The starting design is an antibody Fv that sits against a largely helical face of a predicted metal-binding protein from Methanopyrus and reaches onto a neighboring strand. All structures here are computed, and every verdict on binding is a prediction from the modeled interface, not a measurement.

Target: MSRKALMPCTGMSPNGFVSRVVVAELSEEEGIPSICPPATAAGKEKFLELLKRVEVLAVAGCDYNCPARILREKAGKEPSETVFVSDVSEETGVDADSLYELTEANRELVKEVKRRVKELL

Starting design: VH: EVKLVESGGGLVQPGGSLRLACATSGFKFNRYTMSWVRQPPGKALEWLGFIRTEARGGTTEYSASVKGRFTISRDNSQSSLYLQMNTLRAEDSATYYCARSFSGTEGILLYWGQGTLVTVSA VL: DIVMTQSPSSLAVSAGEKVTMNCKSSQSLFSSKYDENYLAWYQQKPGQSPKLLIYWASKRQSGVPDRFTGSGSGTDFALTISSVQAEDLAVYYCKQWYNLVTFGGGTKLEIK

Modelled complex:
């Protein structure tokens, strides 16, 4: 049995906001745990223990790929899959335009990113 | 700029083999499922198969028409996709395209190469 | 295998006319889990590679003119061009990816 967890980007950017919304909604809808990147980076035992037992699906905001960097540093592992909000934005031509509200563009991008992540679950 | 360029097409006898390549640039090749699609002259498009990312185990799926005869492989270090075609038949004569999917999905083919022509004839 | 049937096989219209072409699948392409139809439309102009027009049955790809509209659900789908232009001369393919991948036989659009 493959146990999965979702890990967002928590960067201060519109793509980071989209990532957080995607992870929050899917975690609730699918009953899948989410991993808090700042708490993991700070070494919170709850998340370090969870990371030992799960396959991580990451939703990165951009090519810098903060989720994978944090996983590497704190857990010595890679995400099993990563969806980049920036890739989805390029492919669809929809740009996230707010870092703090669900505009029409942000909602459209959230919807499409969720579709991509769901297919990997 | 995203580019996909097929090569390796040509004339081959029935029962022969041919290896096609698809050289890619302008995107992170390792992030994408890649497909092969063919089109006989004047006829419809036919999907042949795809190969998943290394993160998904590099697994392949094939159409029934080519399963067992064709093998898809990829080389992420060279950003290249390959199609090995064995036991070729006249009905395999077609233009062969490689295509890149949307990220995170396997079936929406966004970018296509120009195609390479394969002719199977005695 | 899911069979995709397109109709008509060809048609000719004058520029400015509205056209509708149809695509029927042998089984439903609708996923209740994702609330989406696994149907895309491609355009192939003479001598060119295919180009993605529509995905998820009705979502227009970036750069595709708004005169192109995808519609339908389940097993019955349509592509509509509201005011055909000369550059729309092409063969149009529907394609499913619900289970593996299957293209339809194509609809050839000619401009009188």
């Amino acid at each position: 049995m493959s146990r999965k967890a979702l890990m967002p980007c928590t960067g201060m950017s519109p793509n980071g906001f989209v990532s957080r919304v995607v992870v929050a909604e899917l975690s609730e809808e699918e009953g899948i745990p989410s991993i808090c990147p700042p708490a993991t980076a700070a070494g919170k035992e709850k998340f370090l223990e969870l990371l030992k037992r799960v396959e991580v699906l990451a939703v990165a905001g951009c090519d810098y790929n903060c989720p994978a960097r944090i996983l590497r540093e704190k857990a010595g592992k890679e995400p099993s899959e990563t969806v980049f909000v920036s890739d989805v934005s390029e492919e669809t031509g929809v740009d996230a335009d707010s870092l703090y509200e669900l505009t029409e563009a942000n909602r459209e991008l959230v919807k499409e990113v969720k579709r991509r992540v769901k297919e990997l679950l | 700029e995203v580019k996909l360029v097929e090569s390796g097409g040509g004339l081959v006898q029935p029962g022969g083999s041919l290896r096609l390549a698809c050289a890619t640039s302008g995107f992170k090749f390792n992030r994408y499922t890649m497909s092969w699609v063919r089109q006989p002259p004047g006829k419809a498009l036919e999907w042949l198969g795809f190969i998943r990312t290394e993160a998904r185990g590099g697994t392949t799926e094939y159409s029934a028409s080519v399963k067992g005869r064709f093998t898809i492989s990829r080389d992420n270090s060279q950003s290249s996709l390959y199609l090995q075609m064995n036991t070729l038949r006249a009905e395999d004569s077609a233009t062969y395209y490689c295509a890149r999917s949307f990220s995170g999905t396997e079936g929406i083919l966004l970018y296509w190469g120009q195609g390479t022509l394969v002719t199977v004839s005695a | 295998d899911i069979v995709m049937t397109q109709s008509p096989s060809s048609l000719a219209v004058s520029a400015g006319e509205k056209v509708t072409m149809n695509c029927k699948s042998s089984q439903s392409l609708f996923s209740s889990k994702y609330d989406e139809n696994y149907l895309a439309w491609y355009q192939q102009k003479p001598g060119q590679s295919p180009k993605l027009l529509i995905y998820w049955a009705s979502k227009r790809q970036s750069g595709v003119p708004d005169r192109f509209t995808g519609s339908g659900s389940g097993t019955d789908f349509a592509l509509t061009i509201s005011s055909v232009q000369a550059e729309d001369l092409a063969v149009y393919y529907c394609k499913q990816w619900y289970n593996l991948v299957t293209f339809g036989g194509g609809t050839k659009l000619e401009i009188k």

Binder residues carry HC (heavy chain) or LC (light chain), and unprefixed residues belong to the target. Numbering is sequential along each chain.

CDR-H3 lies over E91 and R116. To one side, HC R31 forms salt bridges with D63 and D87, and HC R56 with E81. The light chain meets the helix running through E108, E112, R115, K118 and E119.

Candidate 1 makes two CDR-H3 swaps, HC T105M and HC Y111N. The threonine rests against E119, and the tyrosine hydrogen-bonds to E90. The short version: likely much better binding, so this becomes the running best. The methionine lies against R116, while the asparagine has no lasting contact. HC R100 moves its salt bridge from E91 to E90, HC Y32 packs against E91, and LC Y55 hydrogen-bonds to E112. Methionine may suit the arginine's hydrocarbon stem, but neither swap can be credited alone.

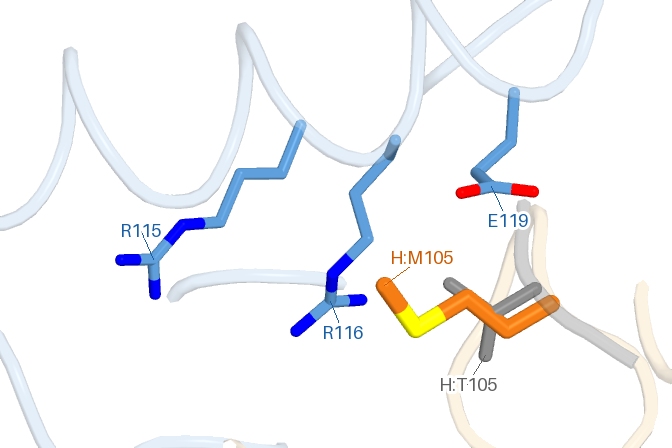
HC T105M near R115, R116 and E119, with the old side chain gray, the new one orange and target residues blue. Only one of the repeated predictions is pictured each time, with dashes for its possible hydrogen bonds; the discussion ignores those that don't recur across predictions.

Candidate 2 is HC S103K in CDR-H3, where serine hydrogen-bonds to E91 and R116 through both backbone and side chain. As a variant of the running best, it is a weaker predicted binder. Lysine keeps the backbone bonds and gains a salt bridge to E81, which apparently does not repay the loss of the hydroxyl's bonds.

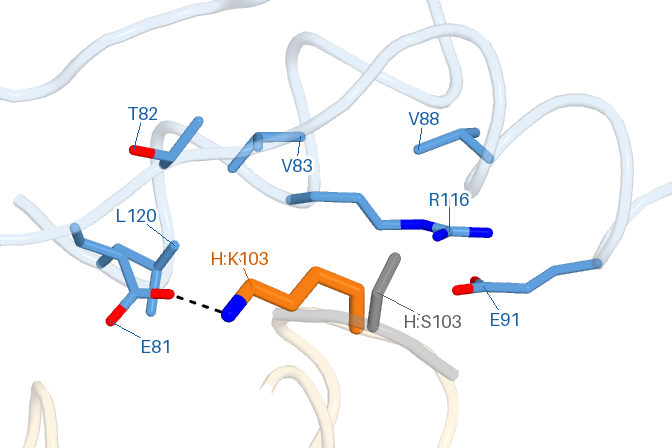
HC S103K with E81, E91 and R116.

Candidate 3 combines HC R31A in CDR-H1 with HC S103Y. The arginine touches D63, D87 and F84, and the serine E91 and R116. In summary, predicted binding heads sharply downward. No reliable pose emerges, so lost salt bridges and crowding by the tyrosine are only possible explanations.

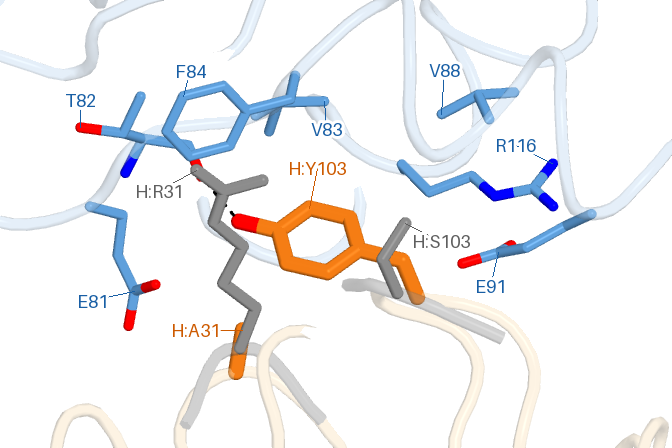
HC S103Y and HC R31A with F84, E91 and R116.

Candidate 4 replaces the same arginine through HC R31K and adds HC T53S in CDR-H2, where threonine grazes E81. In the model, these render the binder much less sticky. Lysine keeps the contacts with D63, D87 and F84, while the serine makes no stable contact and HC R56 stops packing against E81. Such modest changes do not explain the size of the drop.

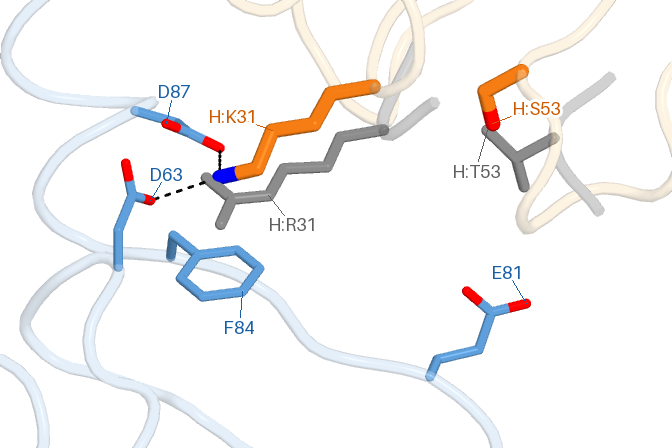
HC R31K and HC T53S with D63, E81, F84 and D87.

Candidate 5 pairs HC R100P with HC G104L in CDR-H3. The arginine bridges to E90, and the glycine just brushes R116, E119 and L120. The short version: likely no change, and the running best stands. Proline gives up the salt bridge, leucine settles against R116 and L120, and several light-chain hydrogen bonds disappear. The added packing may offset these losses.

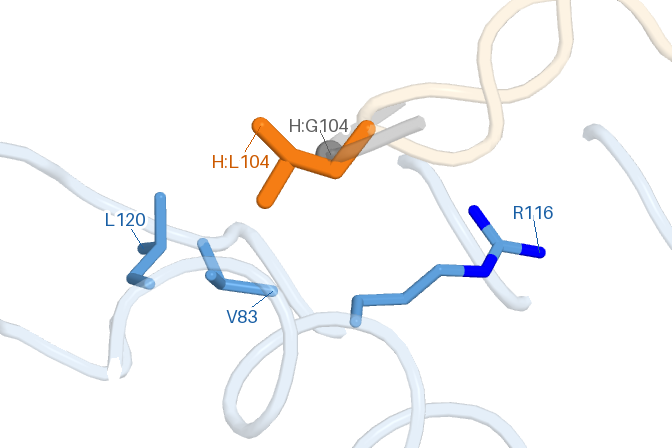
HC G104L with V83, R116 and L120.

Candidate 6 is HC F102M, replacing a CDR-H3 ring that leans on E91 and R116. As a variant of the running best, it is predicted to be about equally effective and is not kept. Methionine retains only R116, while HC Y32 picks up D87 and LC K59 bridges to E112. A flexible nonpolar side chain seems an adequate substitute.

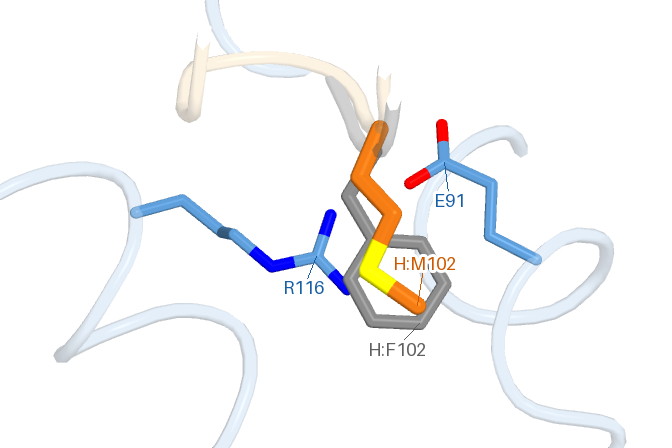
HC F102M with E91 and R116.

Candidate 7 joins HC S103W to LC W56E in CDR-L2. The serine bonds to E91 and R116, and the light-chain tryptophan lies against R115. In summary, the expected direction of binding is downward. HC W103 covers V83, R116 and L120 but lacks the hydroxyl's bonds. LC E56 forms a salt bridge with R115 as LC E36 loses its own. Losing the serine may again be costly, though the two effects cannot be separated.

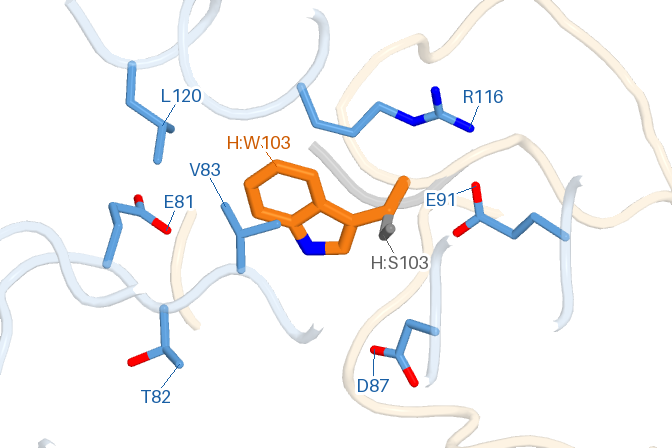
HC S103W with V83, E91, R116 and L120.

Candidate 8, HC F102R, returns to the ring beside E91 and R116. The swap is predicted to render the binder far less sticky. Arginine forms salt bridges with E91 and E112, but the ring's packing goes, as does that of HC M105 against R116. Since methionine is tolerated, this spot probably values nonpolar contact over charge pairing.

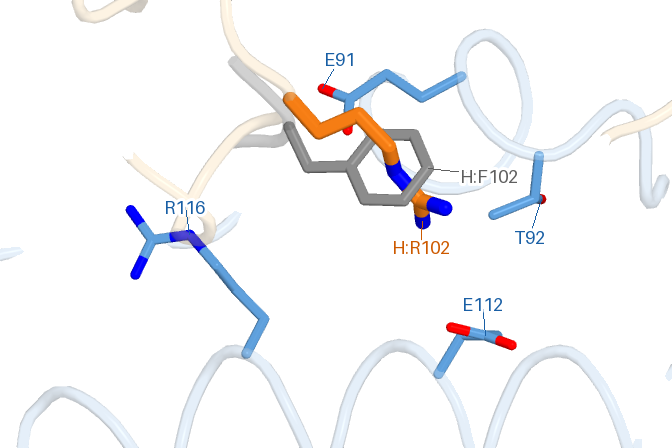
HC F102R with E91, E112 and R116.

Candidate 9 combines HC S103D with LC Y34R in CDR-L1. The serine holds E91 and R116, while the tyrosine rests on K118 and bonds to its backbone. The short version: likely much worse binding. The complex cannot be placed with confidence. Repulsion is plausible at either site, with aspartate near E91 and arginine near K118.

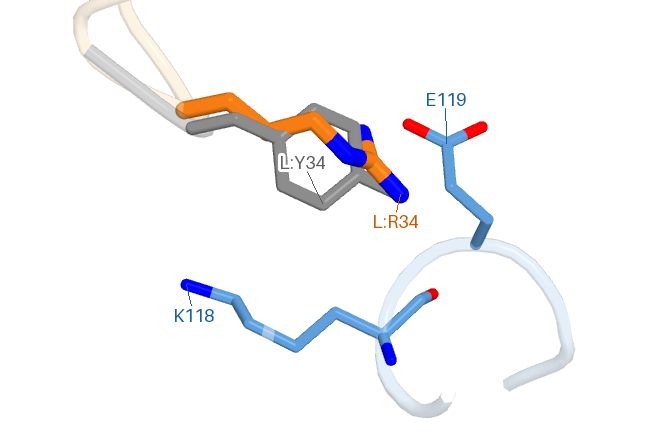
LC Y34R, laid onto the earlier design's pose, with K118 and E119.

Candidate 10 is HC R100N, changing the arginine paired with E90. As a variant of the running best, it is a far weaker predicted binder. Its pose is too uncertain to read contacts from. The result suggests that the arginine matters, and that in candidate 5 the leucine or the proline itself makes up for its absence.

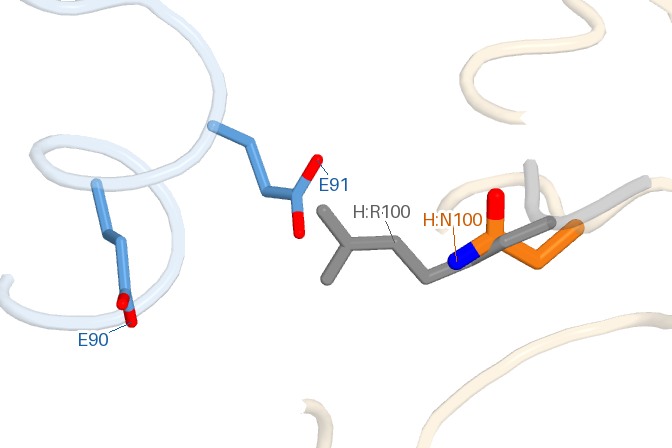
HC R100N with E90 and E91.

Candidate 11 is HC G104Q, at the glycine that skims R116, E119 and L120. In summary, predicted binding moves upward, making this the running best. Glutamine packs against V83, R116 and L120 and hydrogen-bonds to E81 and the T82 backbone, although HC R56 loses its packing against E81. The new side chain probably fills vacant space while finding partners for its amide on the strand.

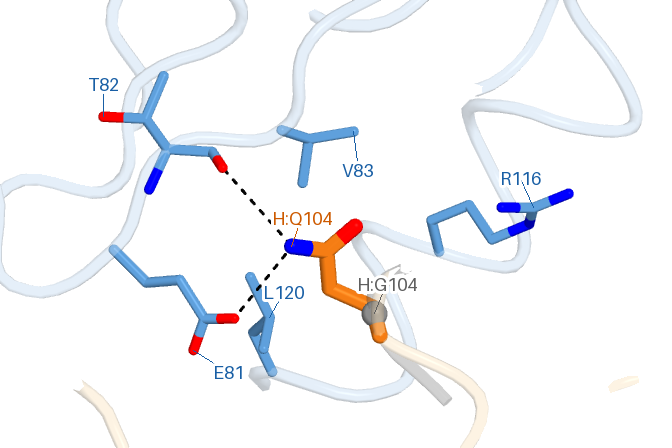
HC G104Q with E81, T82, V83, R116 and L120.

Candidate 12 pairs HC F102Y, at the ring against E91 and R116, with LC Y34K, at the tyrosine against K118. In the model, these leave the binder about as sticky as before, and neither is kept. HC Y102 preserves the ring's packing, and LC K34 still touches K118 without the backbone bond. Retained packing may be enough at both sites.

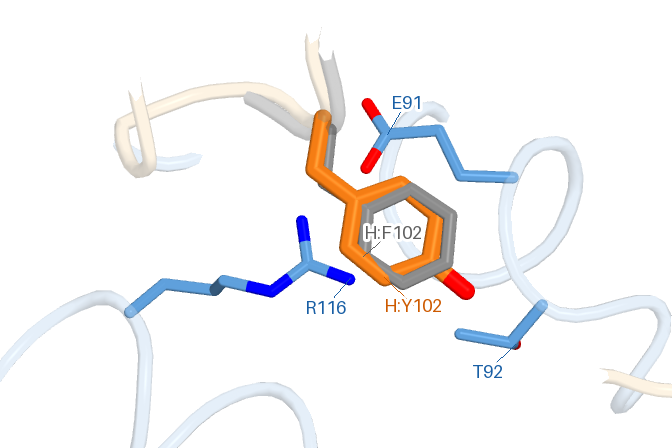
HC F102Y with E91, T92 and R116.

Candidate 13 makes HC R100Y and HC Q104T. The arginine pairs with E90, and the glutamine spans E81, T82, V83, R116 and L120. The short version: likely far worse binding. Tyrosine finds no steady partner, and threonine reaches only L120. The missing salt bridge and the shorter reach could both contribute.

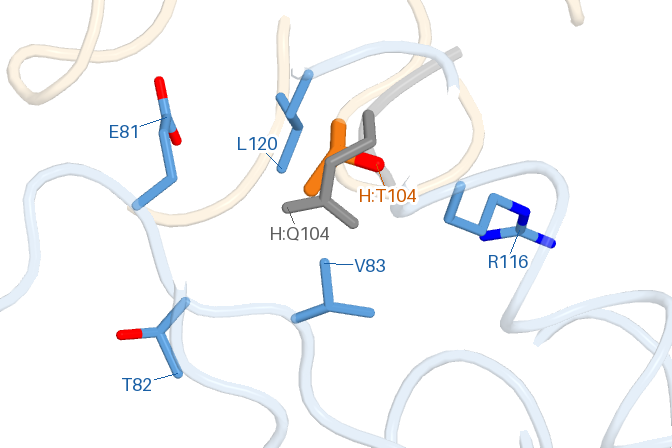
HC Q104T with E81, T82, V83, R116 and L120.

Candidate 14 is LC K33W in CDR-L1, where lysine makes glancing contact with K118 and L121. As a variant of the running best, it is expected to bind about equally well and is set aside. Tryptophan lies against E30, K118 and L121 and hydrogen-bonds to K118, but LC Y34 and LC Y38 lose their bonds to K118 and E119, respectively. The gains and losses may cancel.

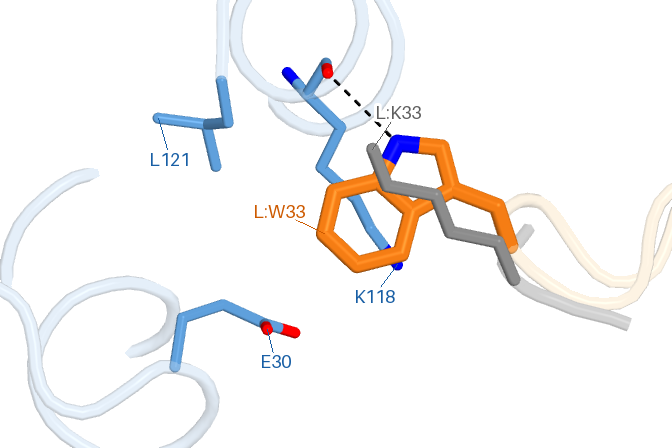
LC K33W with E30, K118 and L121.

Candidate 15 is LC E36D in CDR-L1, shortening a glutamate that packs and forms a salt bridge with R115. In summary, the predicted direction of binding is upward, and the swap joins the running best. Aspartate keeps both interactions. HC M105 adds packing against R115 and E119, LC K33 takes over the K118 backbone bond from LC Y34, and LC Y38 loses its bond to E119. The shorter acid may let nearby loops settle more snugly on the helix.

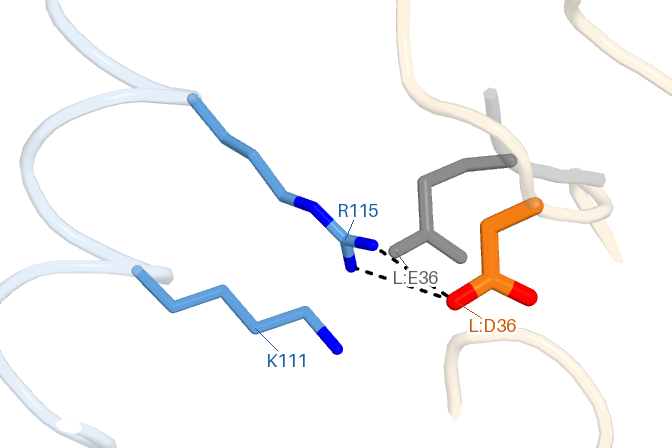
LC E36D with K111 and R115.

Candidate 16 is LC S62Y in CDR-L2, where serine touches the loop residue G93. The swap is predicted to leave the binder about as sticky as before and is not retained. Tyrosine also touches only G93, while LC Y55 gains contact with E112. The larger side chain seems to find little extra surface.

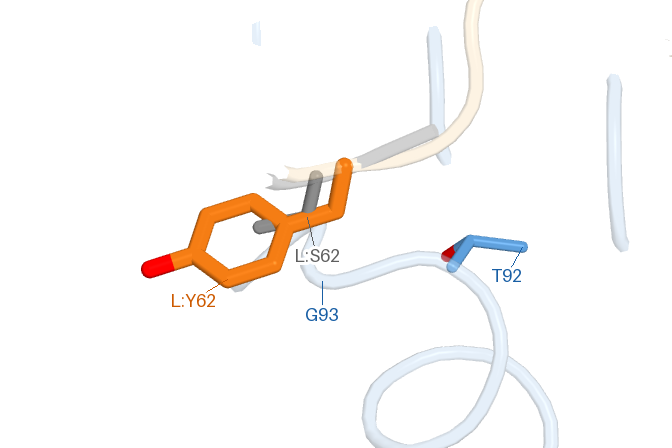
LC S62Y with T92 and G93.

The best design overall is candidate 15, which carries HC G104Q, HC T105M, HC Y111N and LC E36D. It is predicted to bind far better than the starting design, and its interface is modeled with confidence.

Final design: VH: EVKLVESGGGLVQPGGSLRLACATSGFKFNRYTMSWVRQPPGKALEWLGFIRTEARGGTTEYSASVKGRFTISRDNSQSSLYLQMNTLRAEDSATYYCARSFSQMEGILLNWGQGTLVTVSA VL: DIVMTQSPSSLAVSAGEKVTMNCKSSQSLFSSKYDDNYLAWYQQKPGQSPKLLIYWASKRQSGVPDRFTGSGSGTDFALTISSVQAEDLAVYYCKQWYNLVTFGGGTKLEIK

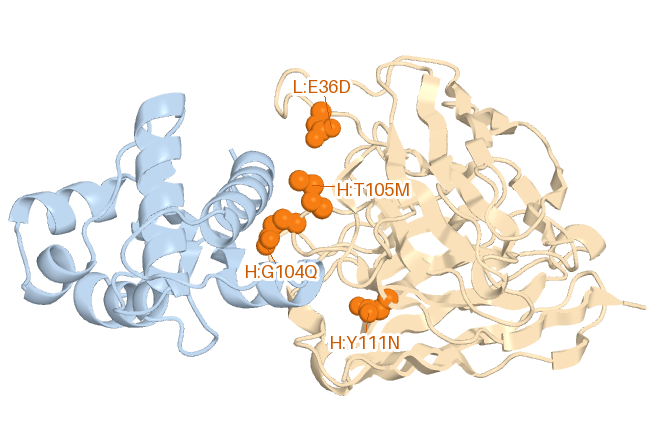
The whole final complex, with the target pale blue, the binder pale orange and side chains that differ from the start as orange spheres.

Against this target, the predictions favor a CDR-H3 fitted closely around E91 and R116. That means an aromatic or nonpolar side chain at HC 102, serine's small hydroxyl at HC 103, and glutamine at HC 104 to cover V83 and L120 while reaching E81. They also favor methionine at HC 105 with asparagine at HC 111, tested only as a pair.

Around that core, they favor arginine at HC 100 facing E90 and a short acid at LC 36 facing R115. Arginine at HC 31 looks worth keeping for D63 and D87, though it is never changed alone. LC 33 and LC 62 accept larger rings without predicted gain. The changes to avoid are charge or bulk at HC 103, arginine at HC 102, and more generally any new salt bridge that costs central packing or hydrogen bonds.